Side-chain preferences of a minibinder directed at YtxJ

The target was the bacillithiol system redox-active protein YtxJ from the Chryseobacterium group.

Target sequence: MGFLDQFFGNSDTTENEKTSWQDLESVDEYRQALLHSFEKPVLFFKHSTTCFISKAVKKNLEKQISQSEDKHKVDLYYLDLLHFRPISNLMANDLNVSHQSPQAILIKNGEVKYNASHENIDFQNVVQALK

Starting minibinder, the first template: NQAEYEALLKKMDANYARIYAAYRNGEGDEKLLEYEMEETAMERAYLAEMYRKEIMREKMAGKKGKKKKKQ

Predicted complex (target, then binder):
């Protein structure tokens, strides 16, 4: 039952476990993040703020990042799928990946190295894909 | 368990109905409401599939229990 517990449990995450997301709110910011991937790997996390599963997936990912010894090996970018949906559509075309919600996409040197959605999003697998 | 899946699906259907009513009545940002409806429908479809899989797993577990009782 572990997957569903995220939806019925209390929020007990402390402020000390904040994840430092860089928000993508324009096409220019998205393109700058892609260019940045030639200097340091970039993780795009796409999320719908009003959806129950997306909320749970985001909380779980943030917990995994906070506990990872490798969290500084990638720069983290967040995309609000409700307000900035056209950027997600651009990603799908540019990167030749299907739109999913929620979705995590790892880019290194302009190339997709990891793509997962829903319960398959796992930060240890993101780190593994950096090798 | 099935009861938890059914409760969550019912909650999601109520949420979708609220968003759809706002959309139909022209209340708020039309494009944002369209995206909300799309995202909620995708999430609901995903959860419904997970529920279907859970029902199947429980049926298979019951069949294994019956076979194990035979001498």
């Amino acid at each position: 039952m572990g997957f569903l517990d995220q939806f019925f449990g209390n929020s007990d995450t402390t402020e000390n476990e904040k994840t430092s997301w860089q928000d993508l709110e324009s096409v220019d910011e998205y393109r700058q993040a892609l260019l940045h991937s030639f200097e340091k790997p970039v993780l795009f996390f796409k999320h719908s703020t009003t959806c129950f599963i997306s909320k749970a997936v985001k909380k779980n990912l943030e917990k995994q990042i906070s506990q990872s010894e490798d969290k500084h090996k990638v720069d983290l970018y967040y995309l609000d799928l409700l307000h900035f949906r056209p950027i997600s559509n651009l990603m799908a075309n540019d990167l030749n990946v299907s739109h999913q919600s929620p979705q995590a996409i790892l880019i290194k040197n302009g190339e997709v190295k990891y793509n997962a959605s829903h319960e398959n999003i796992d930060f240890q697998n993101v780190v593994q894909a950096l090798k | 368990n099935q009861a938890e899946y059914e409760a969550l699906l019912k909650k999601m259907d109520a949420n979708y109905a609220r968003i759809y009513a706002a959309y139909r009545n022209g209340e708020g940002d039309e494009k944002l409401l369209e995206y909300e409806m799309e995202e909620t429908a995708m999430e609901r479809a995903y959860l419904a599939e997970m529920y279907r899989k859970e029902i199947m797993r429980e049926k298979m577990a019951g069949k294994k229990g019956k076979k194990k009782k035979k001498q």

All structures, and all gains, losses and neutral effects described here, were computed rather than measured.

(1) With p.Lys11Arg applied, binding was predicted to persist unchanged. Lys11, in the binder's first helix, lay against target Phe52, whereas arginine only grazed that ring. Binder Tyr35 picked up a contact with target Pro86, but exchanging one long, positive side chain for another brought no net benefit, and the template was retained.

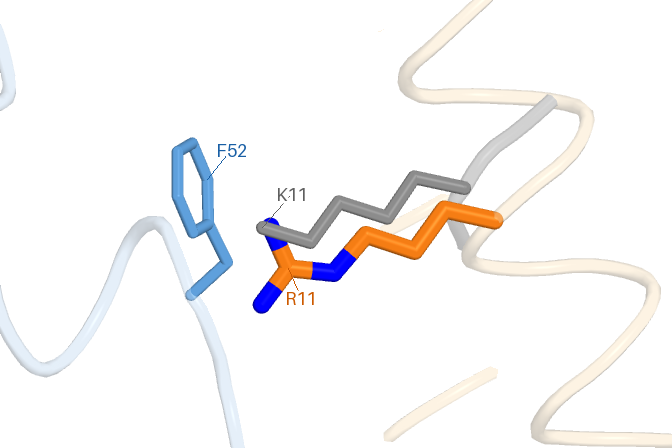
The p.Lys11Arg edit, with the old side chain in gray, the new one in orange and target Phe52 in blue. Throughout, dashed lines are the polar contacts of just the one model drawn; some don't hold up in repeat predictions, and the text doesn't count them.

(2) The predicted consequence of p.Tyr35Lys was weakened binding. Tyr35, in the binder's second helix, had rested on target Leu82 and Arg85. The mutant could not be placed reliably, so the explanation was an inference: lysine removed a broad aromatic surface and brought a positive charge near the target's arginine. Tyrosine was kept.

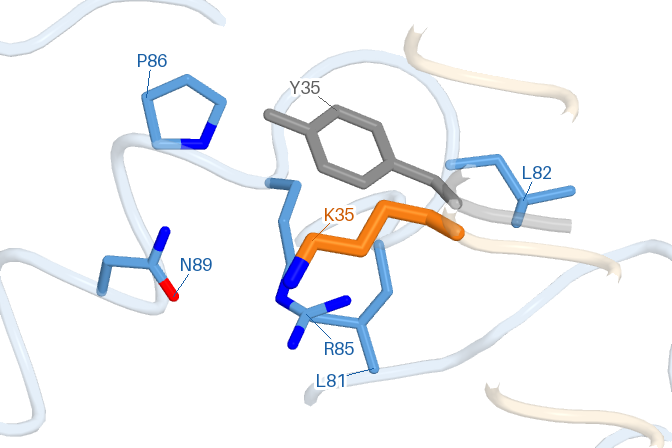
The p.Tyr35Lys mutant laid onto the template's pose, near target Leu82, Arg85 and Pro86.

(3) Within the binder's second helix, p.Glu36Thr decreased the computed affinity. Glutamate had leaned on target Leu82, and no dependable arrangement emerged for threonine. Its short, β-branched side chain may have reached the leucine poorly or suited the helix less well. The edit was dropped.

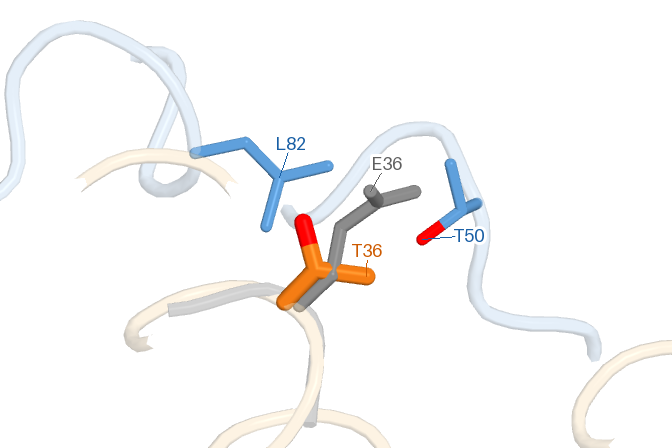
The p.Glu36Thr edit beside target Thr50 and Leu82.

(4) Once p.Tyr46Glu was in the sequence, the expected affinity was lower. Tyr46, in the binder's second helix, had contacted target His118 and hydrogen-bonded to target Glu119. Although the mutant's position was uncertain, replacing the ring with a carboxylate would plausibly forfeit both interactions and set two negative charges close together. The template stood.

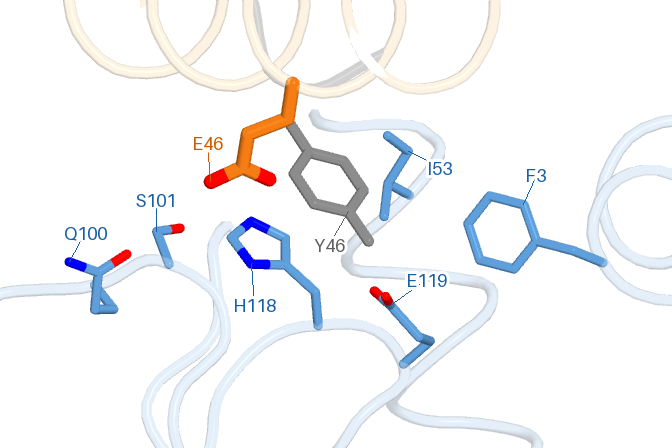
The p.Tyr46Glu mutant laid onto the template's pose, near target Ile53, His118 and Glu119.

(5) Modelling flagged p.Leu32Val as a possible affinity gain. In the binder's second helix, leucine had touched target Leu82 and His83, while the smaller valine reached only His83. Binder Glu36 gained a hydrogen bond to target Thr50, and binder Glu39 and Met42 lost their interactions with target His99. The shorter side chain may have let the helix settle differently, though the contacts did not clearly explain the gain. This mutant became the template.

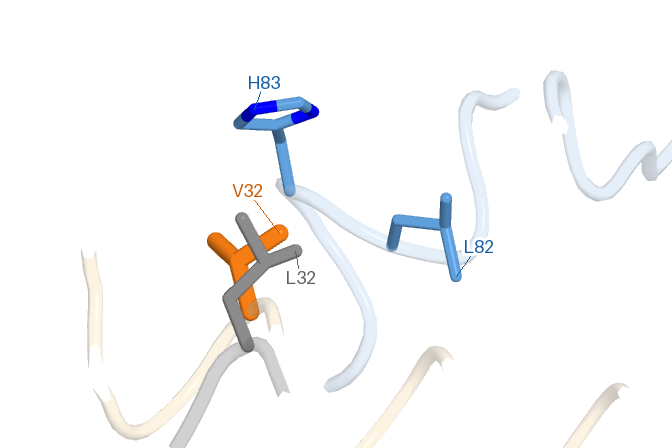
The p.Leu32Val edit beside target Leu82 and His83.

(6) The predicted affinity conferred by p.Tyr35Asn trailed that of the template. Asparagine preserved tyrosine's contacts with target Leu82 and Arg85, and its amide added a hydrogen bond to the Leu82 backbone. Nearby contacts were also gained, but binder Glu4 and Leu8 parted from target Leu4, and binder Tyr46 from target Phe7. These distant losses may have outweighed the local gains, and the edit was not adopted.

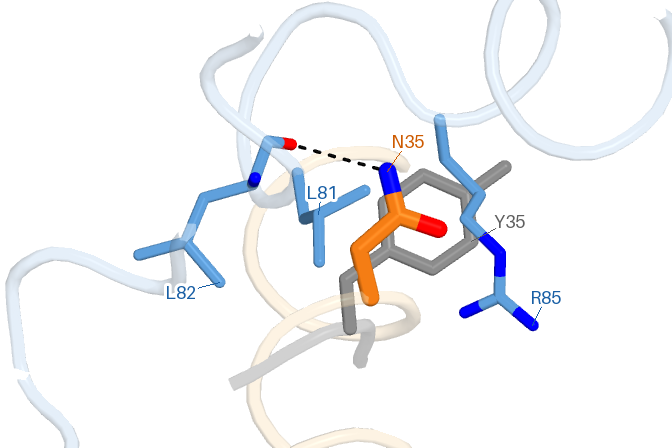
The p.Tyr35Asn edit beside target Leu81, Leu82 and Arg85.

(7) When p.Glu36Met was applied, binding was expected to hold steady. Methionine exchanged glutamate's hydrogen bond to target Thr50 for packing against it, and still met target Leu82, amid mixed changes elsewhere. Taken with the threonine result, this suggested that a long, flexible side chain mattered more here than charge. The template was unchanged.

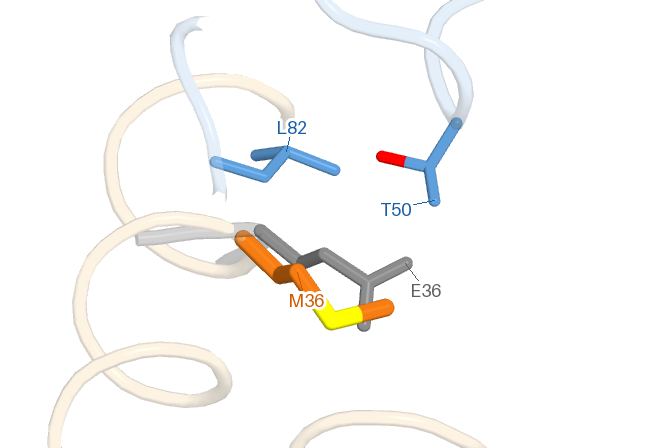
The p.Glu36Met edit beside target Thr50 and Leu82.

(8) The computed consequence of p.Met12Ile + p.Ile19Phe was strengthened binding. Both positions lay in the binder's first helix. Ile12 kept methionine's contact with target Phe52 but not with Ile53, while Phe19 reached target Thr50 from a position that had lacked any stable contact. Binder Asn15 gained a hydrogen bond to the Thr50 backbone, although those from binder Glu36 to Thr50 and from binder Glu43 to the target Ser54 backbone disappeared. The ring may have extended the packed surface, but neither edit was tested alone. Both entered the template.

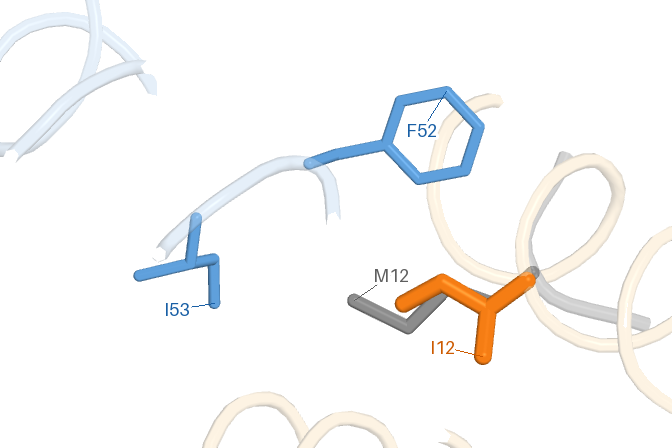
The p.Met12Ile edit beside target Phe52 and Ile53.

(9) Within the binder, p.Glu27Asp + p.Tyr35Asn did not appreciably alter the predicted affinity. Loop position 27 made no lasting contact with either acidic residue. Binder Asn35 again held target Leu82 and Arg85 and bonded to the Leu82 backbone, while binder Glu39 gained a hydrogen bond to target Ser48 and contact with target Leu81. These additions gave no net advantage, and neither edit was kept.

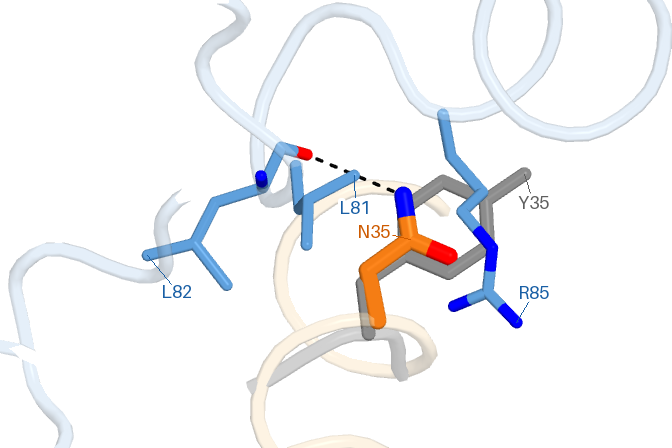
The p.Tyr35Asn edit of the double mutant, with target Leu81, Leu82 and Arg85.

(10) Once p.Glu4Gln was introduced, the modelled affinity was lower. Early in the binder's first helix, glutamate had contacted target Gly2 and Leu4 and hydrogen-bonded to the target Phe3 backbone. The neutral amide instead bonded to target Asp5 and lay against target Leu4 and Phe8. Binder Tyr5, Leu8 and Tyr46 lost contact with target Phe3, Leu4 and Phe7, respectively, suggesting a looser fit to the target's hydrophobic N-terminal helix. Glutamate was retained.

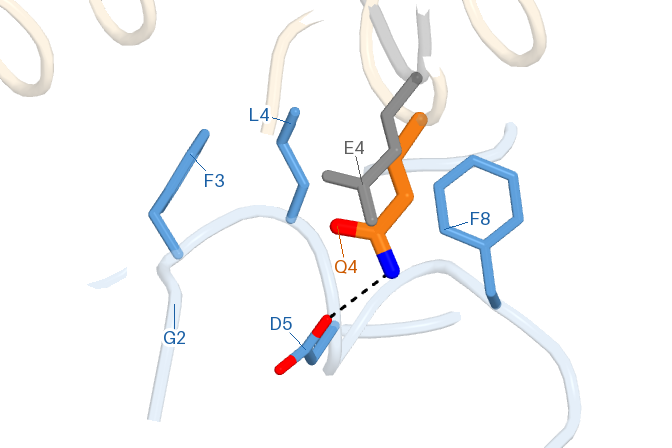
The p.Glu4Gln edit among target Gly2, Phe3, Leu4, Asp5 and Phe8.

(11) Tried alone on the current template, p.Tyr35Asn was flagged as possibly neutral for predicted affinity. It again added the backbone hydrogen bond to target Leu82 while keeping tyrosine's partners, and binder Glu39 and Met50 gained contact with target Leu81 and Glu119, respectively. The contrast with mutant 6 suggested that the cost of losing the ring depended on the rest of the binder. The template stood.

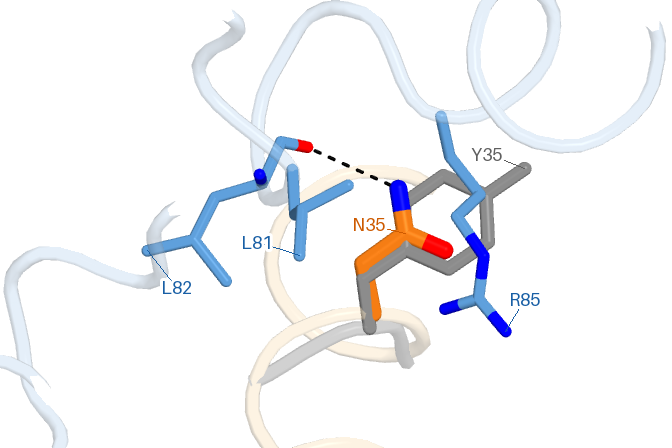
The single p.Tyr35Asn edit, with target Leu81, Leu82 and Arg85.

(12) The computed affinity conferred by p.Ala41Arg roughly equalled that of the template. Neither residue at this second-helix position engaged the target consistently, which probably explained why a large, charged replacement was tolerated. It was not carried forward.

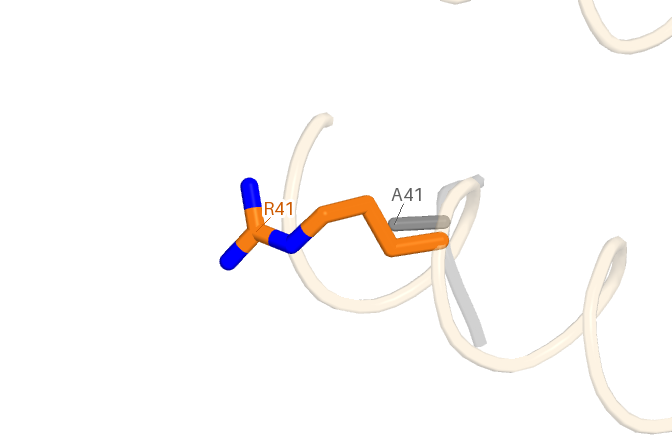
The p.Ala41Arg edit, with no target residue close enough to be drawn.

(13) When p.Glu39Lys was applied, binding was predicted to weaken sharply. Glu39, in the binder's second helix, had formed a salt bridge with target Arg85, hydrogen-bonded to target Ser101 and nestled against target Ser48 and Leu82. The mutant yielded no trustworthy binding geometry, but reversing the charge would be expected to turn attraction to the arginine into repulsion. The edit was discarded.

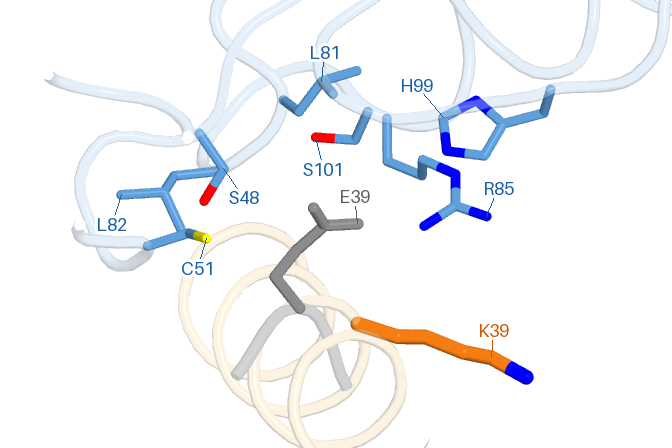
The p.Glu39Lys edit among target Ser48, Leu82, Arg85 and Ser101.

(14) The predicted consequence of p.Glu4Gln + p.Phe19Leu was greatly weakened binding. Neither new side chain held a stable contact, so position 4 released target Gly2, Phe3 and Leu4, and position 19 released target Thr50. Binder Leu8, Asn15 and Tyr46 also lost contacts. The decline exceeded that of p.Glu4Gln alone, suggesting that leucine could not replace the reach and flat surface of phenylalanine, at least in this pairing. Both edits were dropped.

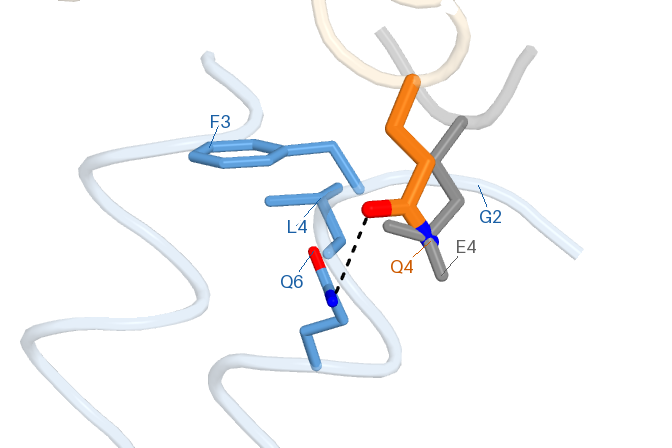
The p.Glu4Gln edit of the double mutant, with target Gly2, Phe3, Leu4 and Gln6.

(15) Within the binder, p.Phe19Trp + p.Leu47Ser markedly decreased the computed affinity. Phe19 had covered target Thr50, and Leu47, in the second helix, had met target Phe3 and Ile53. The mutant's placement was unresolved. Tryptophan may have been too bulky, or serine too small and polar for its hydrophobic neighbours, but the effects could not be separated. The template was retained.

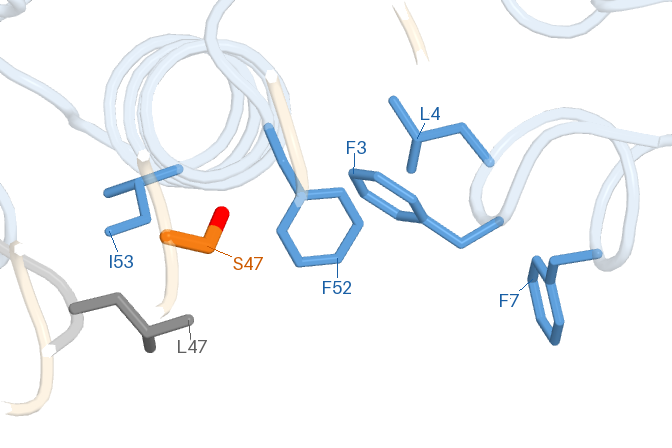
The p.Leu47Ser edit among target Phe3, Leu4, Phe7, Phe52 and Ile53.

(16) With p.Asn1His in the sequence, the expected affinity was essentially unchanged. At the binder's N-terminus, asparagine had brushed target Phe3, and histidine made similarly faint contact with target Leu4 and Asp5. Binder Glu4 and Leu8 lost interactions with the target's N-terminal segment at no evident cost. The edit was not kept.

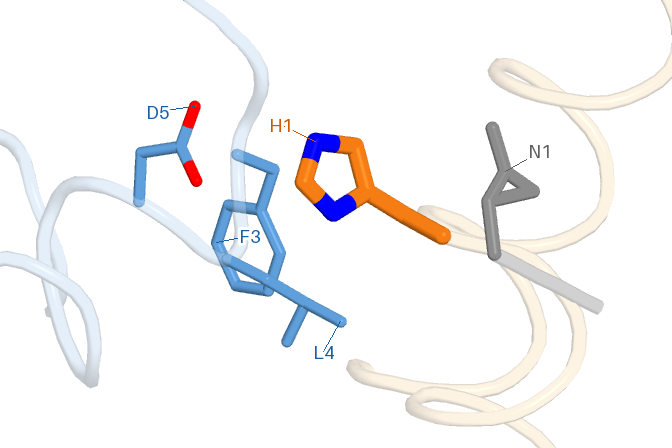
The p.Asn1His edit beside target Phe3, Leu4 and Asp5.

(17) The prediction for p.Gly65Pro flagged no apparent effect on affinity. Neither residue had a persistent partner on the target. Proline usually disrupts helices, but this position, late in the binder's second helix, was presumably too remote from the interface to matter. Glycine remained.

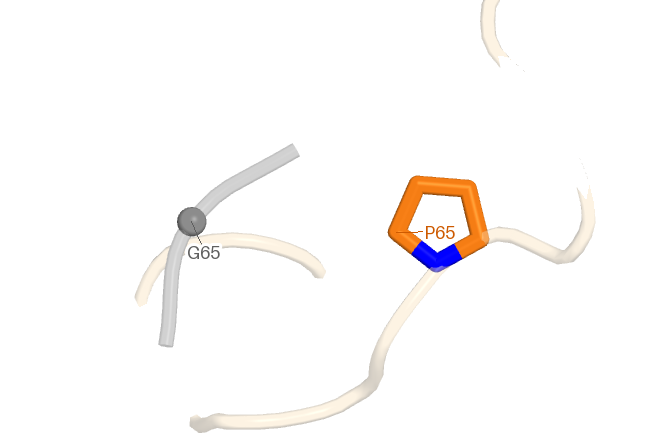
The p.Gly65Pro edit, with the old binder laid onto the new pose and no target residue close enough to be drawn.

(18) The predicted affinity conferred by p.Leu47Val exceeded that of the template. Valine kept leucine's contact with target Ile53 but relinquished target Phe3. Binder Tyr5 and Tyr35 gained contact with target Leu4 and Pro86, respectively, whereas binder Glu4 lost its earlier interactions and approached the like-charged target Asp5. A smaller hydrophobic residue may have allowed better seating, although these mixed changes did not fully explain the result. This mutant became the template.

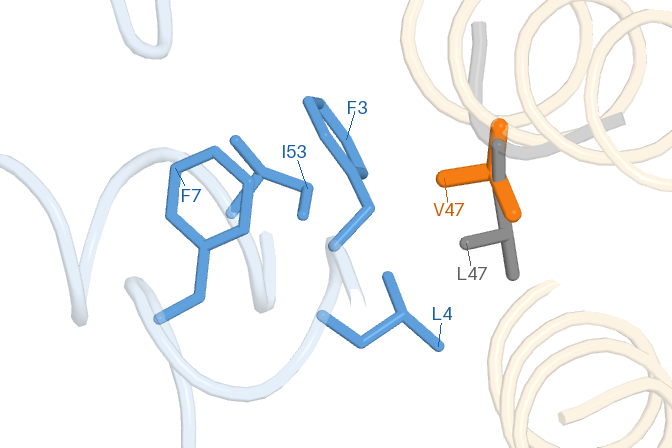
The p.Leu47Val edit among target Phe3, Leu4, Phe7 and Ile53.

(19) When p.Tyr35Asn was applied to this template, modelled binding stayed about the same. Asparagine retained target Leu82 and Arg85 and lost target Pro86, a loss perhaps offset by its hydrogen bond to the Leu82 backbone. Tyrosine was kept.

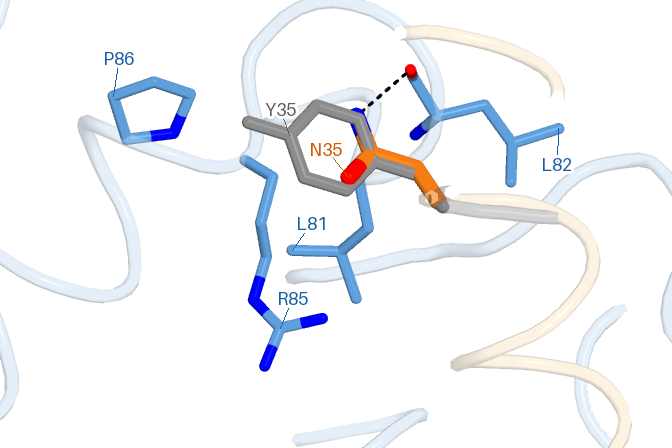
The p.Tyr35Asn edit beside target Leu81, Leu82, Arg85 and Pro86.

The best design was mutant 18, which carried p.Met12Ile + p.Ile19Phe + p.Leu32Val + p.Leu47Val. It was predicted to bind far better than the starting design, and its interface was modelled with confidence.

Final sequence: NQAEYEALLKKIDANYARFYAAYRNGEGDEKVLEYEMEETAMERAYVAEMYRKEIMREKMAGKKGKKKKKQ

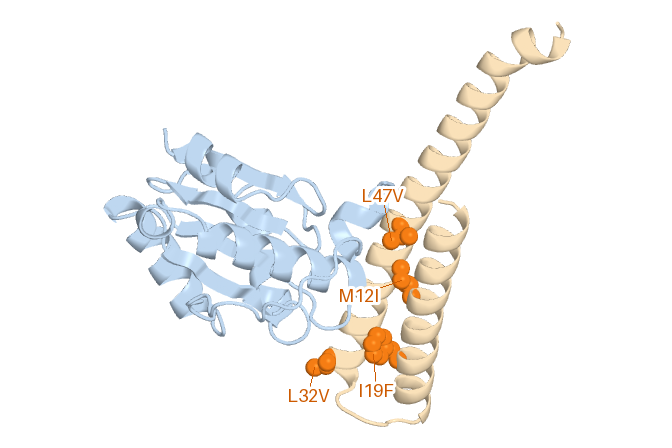
The final complex, with the target in pale blue, the binder in pale orange and the side chains that differ from the start as orange spheres.

Overall, the predictions favored a second helix that presented acidic and aromatic side chains to the target. Binder Glu39 was the clearest requirement, pairing with target Arg85 and hydrogen-bonding to target Ser48, His99 and Ser101 in the final model. Binder Tyr46 supplied a ring for target His118 and a hydrogen bond to target Glu119. Binder Glu38 also paired with Arg85, and binder Glu43 bonded to the backbone of target Phe52 and Ile53, although neither was varied. Beside target Leu82, binder position 35 suited tyrosine, or asparagine in the later templates, and position 36 suited a long side chain such as glutamate or methionine.

Around this core, the predictions favored compact valines at binder positions 32 and 47, and isoleucine at 12 together with phenylalanine at 19, facing target Phe52 and Thr50. They disfavored lysine near target Arg85, glutamate at 46, threonine at 36 and glutamine at 4, as well as the paired edits that replaced Phe19, one of which also put serine at 47. Edits at the peripheral binder positions 1, 41 and 65 offered no predicted gain.